Student: Which surface of the target does the binder cover?

Tutor: On ribosome-binding factor A from the Patescibacteria group, this helical minibinder covers a patch of strands, a neighbouring helix and the connecting loop. All structures and outcomes here are computed, not measured.

Student: The target is MNYRPLRVANLIRDELSQLILRGMEFSGALVTVTEVVVDKKLEGAAVKVSILPSGKALDALRALKNNEKRLQRELGRKLNIRPMPKIHFELDRGPEKAAGVEKLLLGG

The starting binder is SKESEKYTKEAKEIVKKKGFSDKLRQIVKALLFFVKGPEEEKEEVIKRFKEQVKYASYDELLKLRDLSKEYGAKEFVKVIEEEMKKKQ

The predicted pose of the binder on its target:
């Protein structure tokens, strides 16, 4: 095992930030990747984003989610990590959580 | 808001007019948010700008500094100059 979740998270954060900066447009919004969390099995990567103004947050998040497969593919090509964690975008709203799923995962 | 949507169009025109790479479009948009947007958002815009300039090359930072000076955005100039020191 040559990949740690924290090292992979840093690689994803840096490359994904550049891909978003170069390859996406968010009409009327500023979008920043603030954190990437990769699970221990390297199966998923939660990508937290901050969006300004707040009134544009849902539109910008939808645009990011609509592009997850494309960004996943570009990310995998540039990082050449196997397996490449699947990315999913979520808003950075501090400790706000999806109560049911996160409680089950934390309890395991 | 409709006002922030104008910044997206304006940033595209500035990038085209100045011959900047399209990569700089979103960073130029942050400058427009700072200069023309509401005062209460300026601190948050600066925070986002600081993250974006980490991914700009030294040559791109020089271009952004010149543009920021044209707009009188002294705080942006300071942020850019700090990042330039890290990349030397």
């Amino acid at each position: 095992m040559n990949y740690r979740p924290l090292r992979v998270a840093n690689l994803i954060r840096d490359e994904l930030s550049q891909l978003i900066l170069r390859g996406m447009e968010f009409s009327g919004a500023l979008v920043t990747v603030t954190e990437v969390v990769v699970d221990k099995k390297l199966e998923g990567a939660a990508v937290k984003v901050s969006i300004l103004p707040s009134g544009k947050a849902l539109d910008a998040l939808r645009a990011l989610k609509n592009n997850e497969k494309r960004l996943q593919r570009e990310l995998g090509r540039k990082l050449n990590i196997r397996p490449m964690p699947k990315i999913h975008f979520e808003l950075d709203r501090g400790p706000e959580k999806a109560a049911g799923v996160e409680k089950l995962l934390l309890g395991g | 808001s409709k006002e922030s949507e104008k910044y997206t169009k304006e940033a595209k025109e500035i990038v085209k007019k100045k011959g900047f790479s399209d990569k700089l479009r979103q960073i130029v948009k942050a400058l427009l948010f700072f200069v023309k947007g509401p005062e209460e958002e300026k601190e948050e815009v600066i925070k986002r700008f600081k993250e974006q300039v980490k991914y700009a090359s030294y040559d791109e930072l020089l271009k952004l500094r010149d543009l920021s000076k044209e707009y009188g955005a002294k705080e942006f100039v300071k942020v850019i100059e700090e990042e330039m020191k890290k990349k030397q």

Is the binder with Asp22 to Lys and Arg48 to Gln predicted to bind more strongly?

Tutor: Yes, far more strongly, so both replacements stay. Arg48 hydrogen-bonded to target Ser50; Gln48 also bonds to that residue's backbone and target Thr32. A neutral side chain may suit these strands better, though Lys22, grazing target Leu21, could contribute.

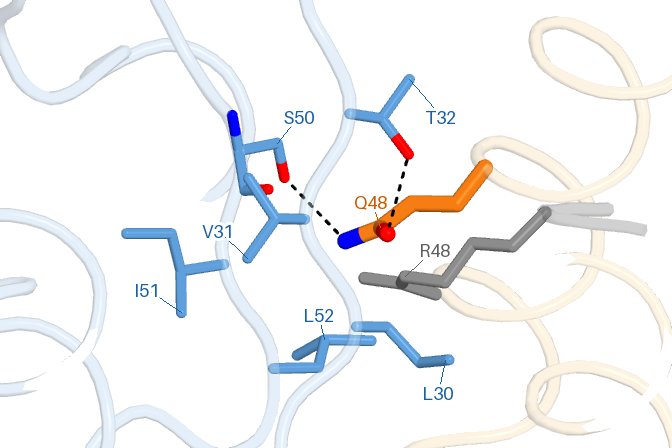
Arg48 to Gln near target Thr32 and Ser50, with the old side chain gray, the new orange and target residues blue. In every panel, a dashed line is a polar contact in that particular model; the description keeps to bonds found in a majority of the models.

Student: Tell me what Glu44 to Gln, Glu51 to Ile, Leu62 to Lys and Ile80 to Val do to affinity.

Tutor: They raise predicted affinity and carry forward. Gln44 trades a hydrogen bond to target Ser50 for contact with target Pro95. Ile51 stays against target Thr32, losing a salt bridge to target Arg13. The others make no lasting contact, and the gain has no obvious explanation.

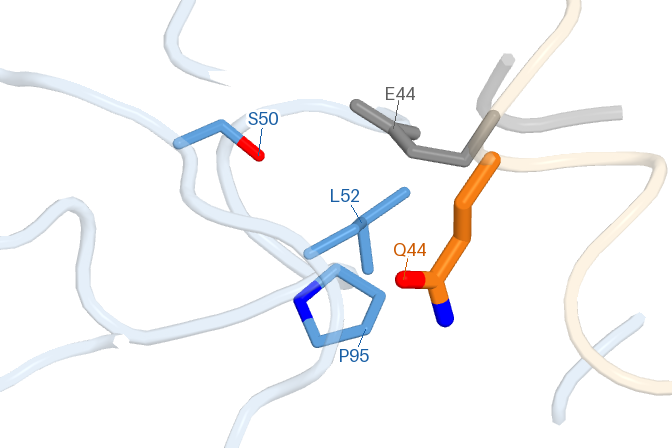
Glu44 to Gln near target Ser50, Leu52 and Pro95.

Student: How would binding shift with Ser4 to Ala, Thr8 to Glu and Lys29 to Val?

Tutor: It is predicted to weaken. Ala4 and Val29 give up hydrogen bonds to the target loop's backbone. Target Glu25 loses its salt bridge to binder Lys29 and faces Glu8, which may repel it.

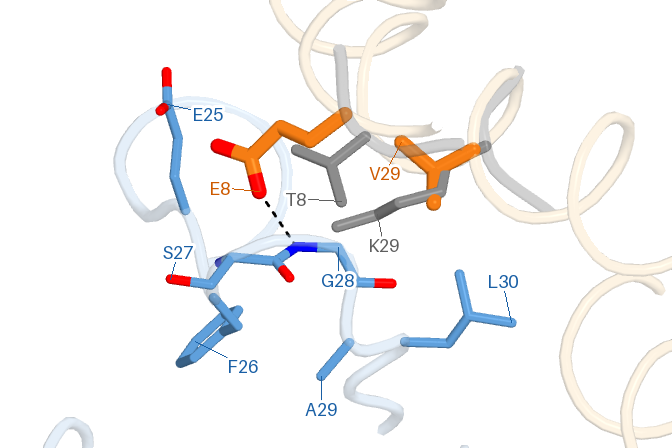
Thr8 to Glu and Lys29 to Val along target Glu25 through Leu30.

Student: What is the expected affinity change for Glu43 to Ala, Ile51 to His and Gln52 to Ile?

Tutor: A decrease. His51 moves from target Thr32 to Thr34, and Ile52 cannot keep glutamine's hydrogen bond to target Thr32. Either could matter; position 43 makes no stable contact.

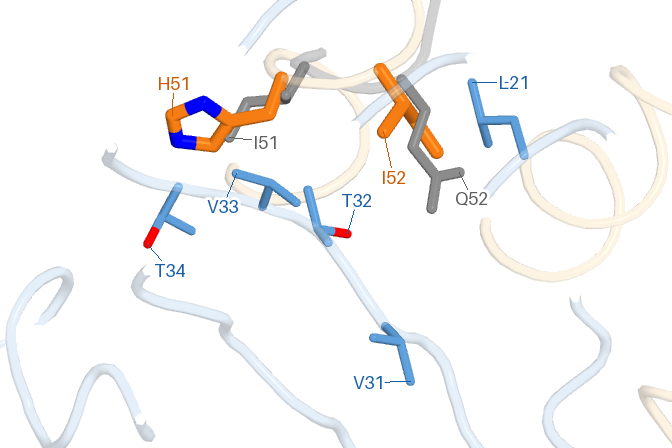
Ile51 to His and Gln52 to Ile near target Leu21, Thr32 and Thr34.

Student: Is Gln26 to His with Glu43 to Lys and Gln52 to Leu better, worse or the same as the best design so far?

Tutor: About the same in predicted binding, and ties are not kept. His26 bonds to the target backbone at Val31 instead of Ile20 and Met24, perhaps compensating, while Leu52 touches target Thr32 without the hydrogen bond.

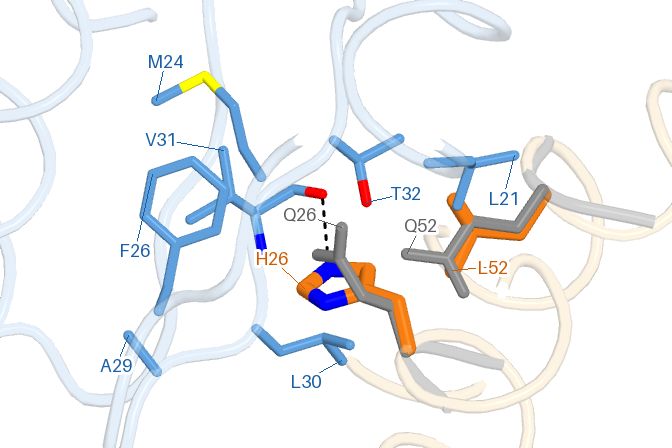
Gln26 to His and Gln52 to Leu near target Leu21, Val31 and Thr32.

Student: Briefly: Gln26 to Arg plus Tyr55 to Gly, and binding?

Tutor: Predicted binding suffers greatly. The complex cannot be modelled reliably, so new contacts are unknown. Tyr55 lay across target Asp14, Ser17, Gln18 and Leu21; glycine removes that ring and tends to destabilize helices. Arg26 may share the blame.

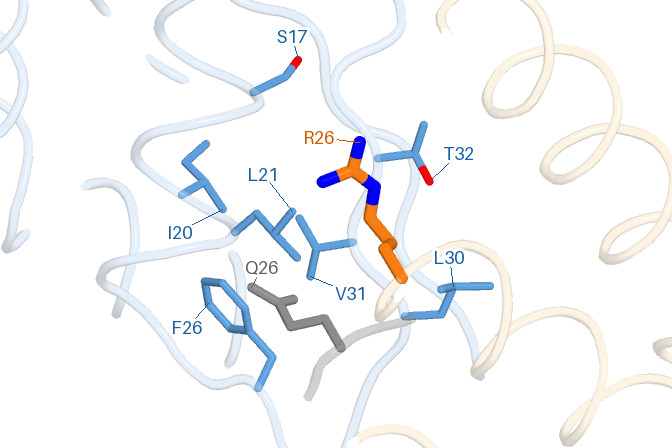
Gln26 to Arg near target Ile20, Leu21 and Phe26.

Student: Is Arg25 to Lys with Gln48 to His predicted to bind more strongly?

Tutor: No, it appears comparable. His48 preserves hydrogen bonds to target Thr32 and Ser50, apparently standing in for glutamine. Lys25 adds a salt bridge to target Glu25, without a net gain this round.

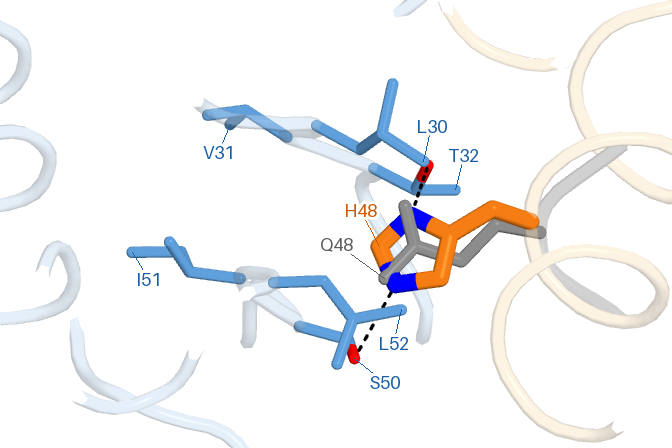
Gln48 to His near target Thr32, Ser50 and Leu52.

Student: Tell me what Ala30 to Pro and Gln52 to Ile do to affinity.

Tutor: They leave the prediction roughly unchanged. Pro30 rests on target Leu30 as alanine did. Ile52 loses the hydrogen bond to target Thr32, possibly offset by new backbone hydrogen bonds between binder Tyr55 and the target helix.

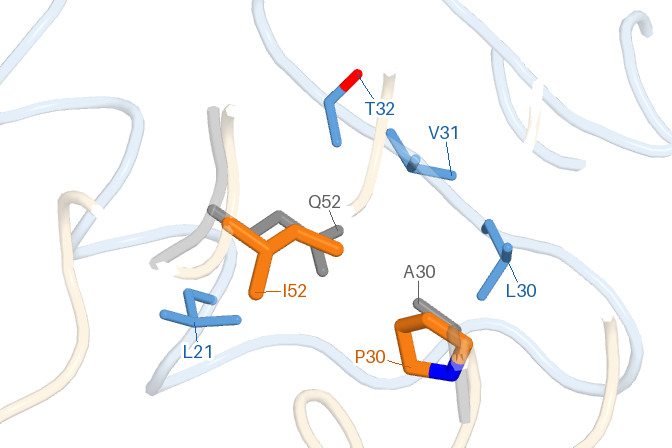
Ala30 to Pro and Gln52 to Ile near target Leu30 and Thr32.

Student: How would binding shift with Lys12 to Ile and Glu43 to Asp?

Tutor: Hardly any shift is predicted. Ile12 loses lysine's contact with target Glu25, which seems dispensable, and position 43 remains unengaged.

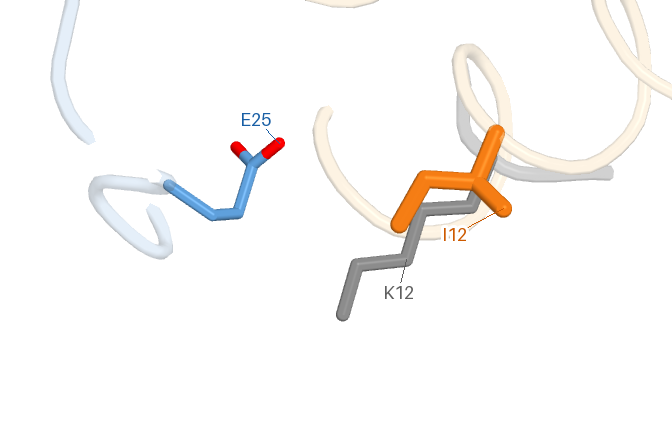
Lys12 to Ile near target Glu25.

Student: What affinity change is expected for Thr8 to Glu, Gln26 to Leu, Gln44 to Glu and Gln48 to Glu?

Tutor: A large decrease, with no trustworthy placement of the binder. Leu26 cannot make glutamine's bonds to the target backbone, and Glu48 would put charge where Gln48 met target Leu30 and Leu52. Both are only plausible causes.

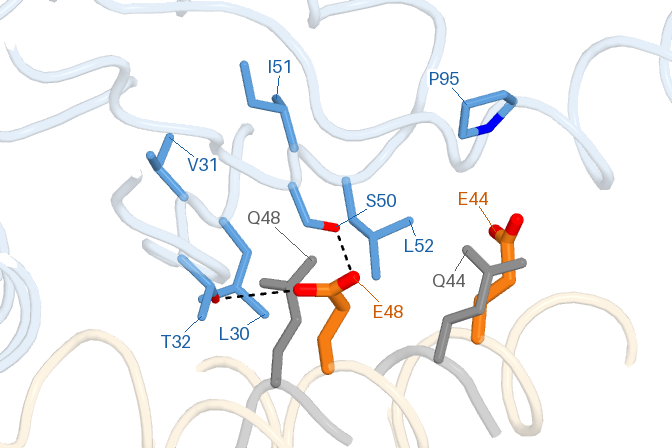
Gln44 to Glu and Gln48 to Glu near target Leu30, Ser50 and Leu52.

Student: Is Ile27 to Phe with Glu43 to Lys and Gln48 to Met better, worse or the same?

Tutor: Better in predicted binding, making it the best design so far. Met48 gives up glutamine's hydrogen bonds but lies across target Leu30, Val31, Thr32, Ser50 and Leu52. A flexible nonpolar chain plausibly suits this partly greasy patch, though its effect is not isolated. Phe27 only brushes the target helix, and Lys43 has no steady partner.

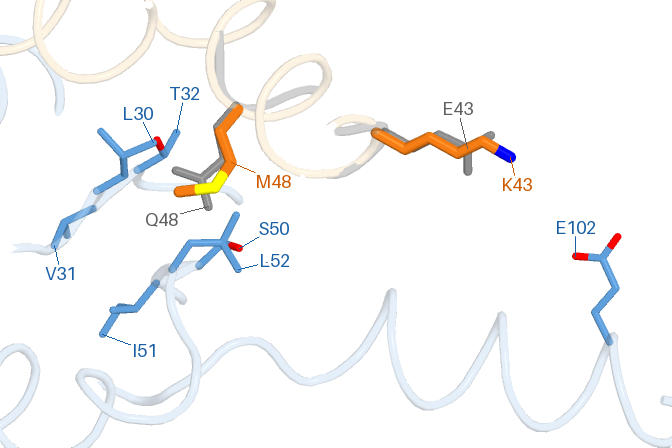
Gln48 to Met and Glu43 to Lys with target Leu30, Thr32, Leu52 and Glu102.

Student: Briefly: Glu5 to Val, Gln52 to Phe and Tyr55 to Asn?

Tutor: They impair predicted binding. Val5 loses the salt bridge to target Lys56, and Phe52 the hydrogen bond to target Thr32. Asn55 reaches only target Gln18, probably too small to replace tyrosine's broad contact.

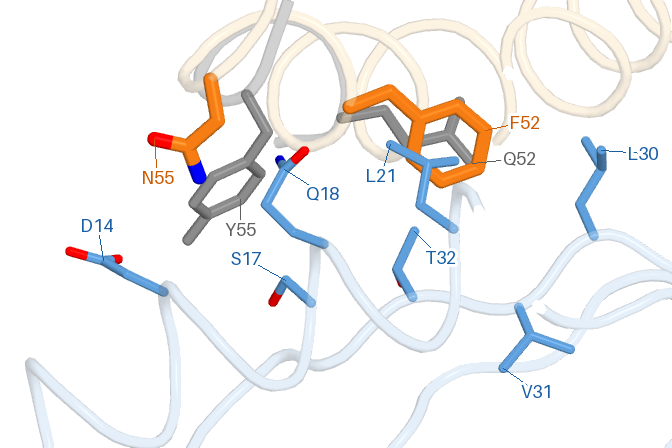
Tyr55 to Asn and Gln52 to Phe near target Gln18, Leu21 and Thr32.

Student: Are Gln26 to Glu, Ala30 to Phe, Gln44 to Glu and Gln52 to Ala predicted to strengthen binding?

Tutor: No, it appears comparable. The glutamines' hydrogen bonds to target Glu25, Ser50 and Thr32 disappear, but Phe30 extends beyond target Leu30 to Leu21 and Thr32, perhaps making up the difference.

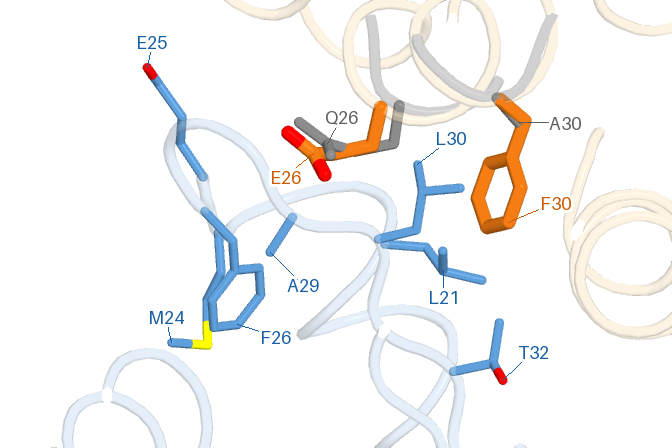
Gln26 to Glu and Ala30 to Phe near target Leu21, Glu25 and Leu30.

Student: Tell me what Thr8 to Glu, Lys29 to Val and Met48 to Glu do to affinity.

Tutor: They lower predicted affinity sharply. Glu8 again approaches target Glu25, and Val29 lacks lysine's bonds to the loop. Glu48 hydrogen-bonds to target Thr32 and Ser50 but leaves target Leu30 and Val31; partly burying its charge may cost more than those bonds repay.

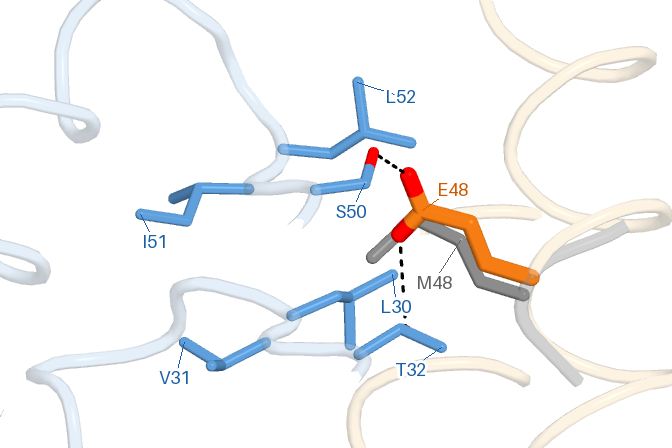
Met48 to Glu near target Leu30, Thr32 and Ser50.

Student: How would binding shift with Lys36 to Tyr, Met48 to Arg, Gln52 to Asn and Ser68 to Gln?

Tutor: It is expected to weaken. Arg48 loses methionine's contacts with target Leu30, Val31 and Leu52, and the shorter Asn52 misses target Thr32. These are likelier causes than positions 36 and 68, which lie off the interface.

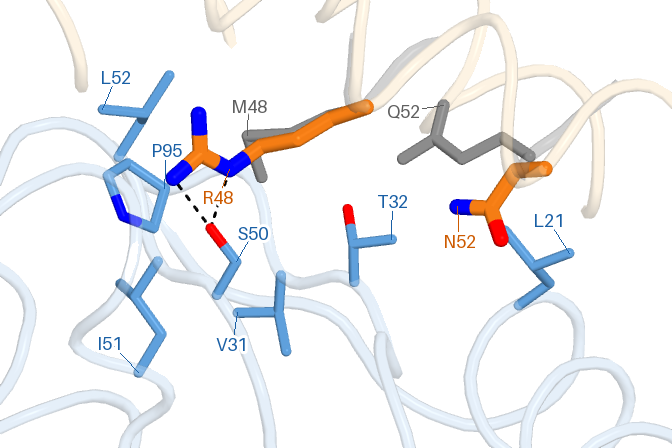
Met48 to Arg and Gln52 to Asn near target Leu21, Thr32 and Ser50.

Student: What is the expected affinity change for Ser4 to Thr, Thr8 to Gln and Phe33 to Trp?

Tutor: A decrease. Thr4 keeps its bond to target Gly28 and Trp33 adds target Leu52, but Gln8 loses threonine's packing against target Glu25 and Ser27, and binder Lys29 loses its salt bridge. Larger side chains may disturb the loop's fit, though new salt bridges nearby cloud that explanation.

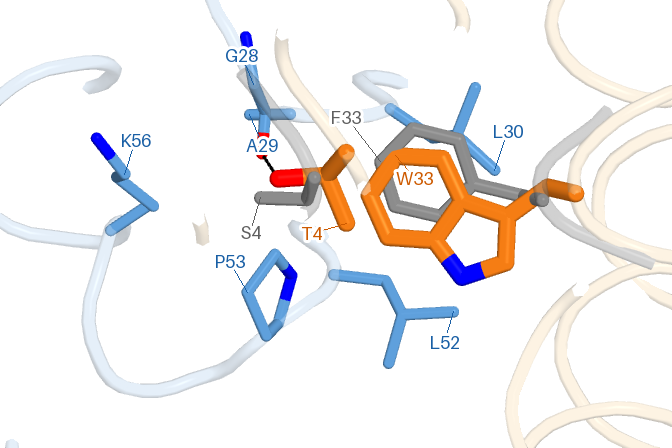
Phe33 to Trp and Ser4 to Thr near target Gly28, Leu52 and Pro53.

Student: Is Gln26 to Tyr with Lys29 to Val better, worse or the same?

Tutor: Predicted binding is about the same. Tyr26 hydrogen-bonds to target Thr32 instead of Glu25 and adds target Leu30. Val29 loses lysine's loop bonds, but binder Lys12 and Arg25 now pair with target Glu25, possibly covering the loss.

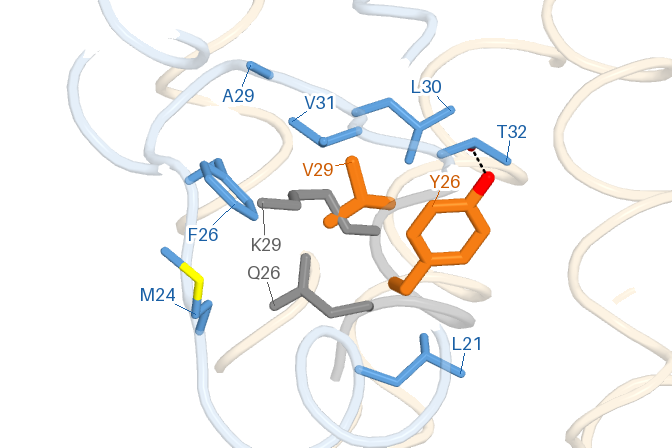
Gln26 to Tyr and Lys29 to Val near target Leu21, Leu30 and Thr32.

Student: Which design is best overall?

Tutor: The one from round eleven, predicted to bind far better than the start. It carries Lys22, Phe27, Lys43, Gln44, Met48, Ile51, Lys62 and Val80.

Its sequence is SKESEKYTKEAKEIVKKKGFSKKLRQFVKALLFFVKGPEEEKKQVIKMFKIQVKYASYDELKKLRDLSKEYGAKEFVKVVEEEMKKKQ

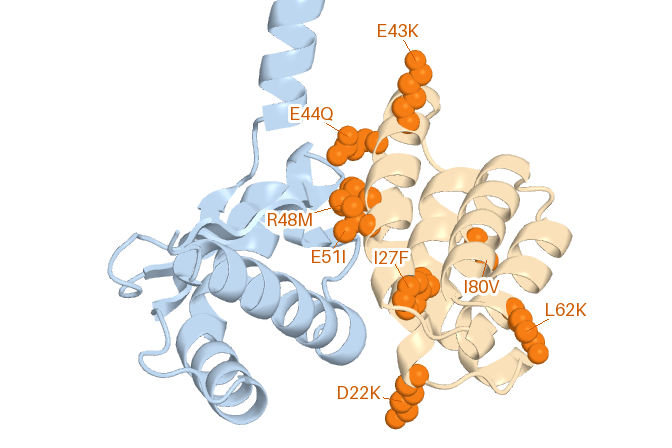
The final complex, with the target pale blue, the binder pale orange and side chains differing from the start as orange spheres.

Student: What does this target want from a binder?

Tutor: Replacements come in groups, so individual preferences are inferred. At the strands, the predictions favor an uncharged binder residue 48, such as methionine, spanning target Leu30 and Leu52. At the target helix they favor a broad ring like binder Tyr55, with Gln52 nearby bonding to target Thr32, although that bond is sometimes dispensable.

Along the loop, they favor small hydrogen-bonding binder residues at 4 and 8, phenylalanine at 33, and a positive partner for target Glu25, such as binder Lys29. Binder positions 26 and 30 tolerate variety. The predictions disfavor charge at 48, shrinking 55, and glutamate at 8 combined with losing Lys29.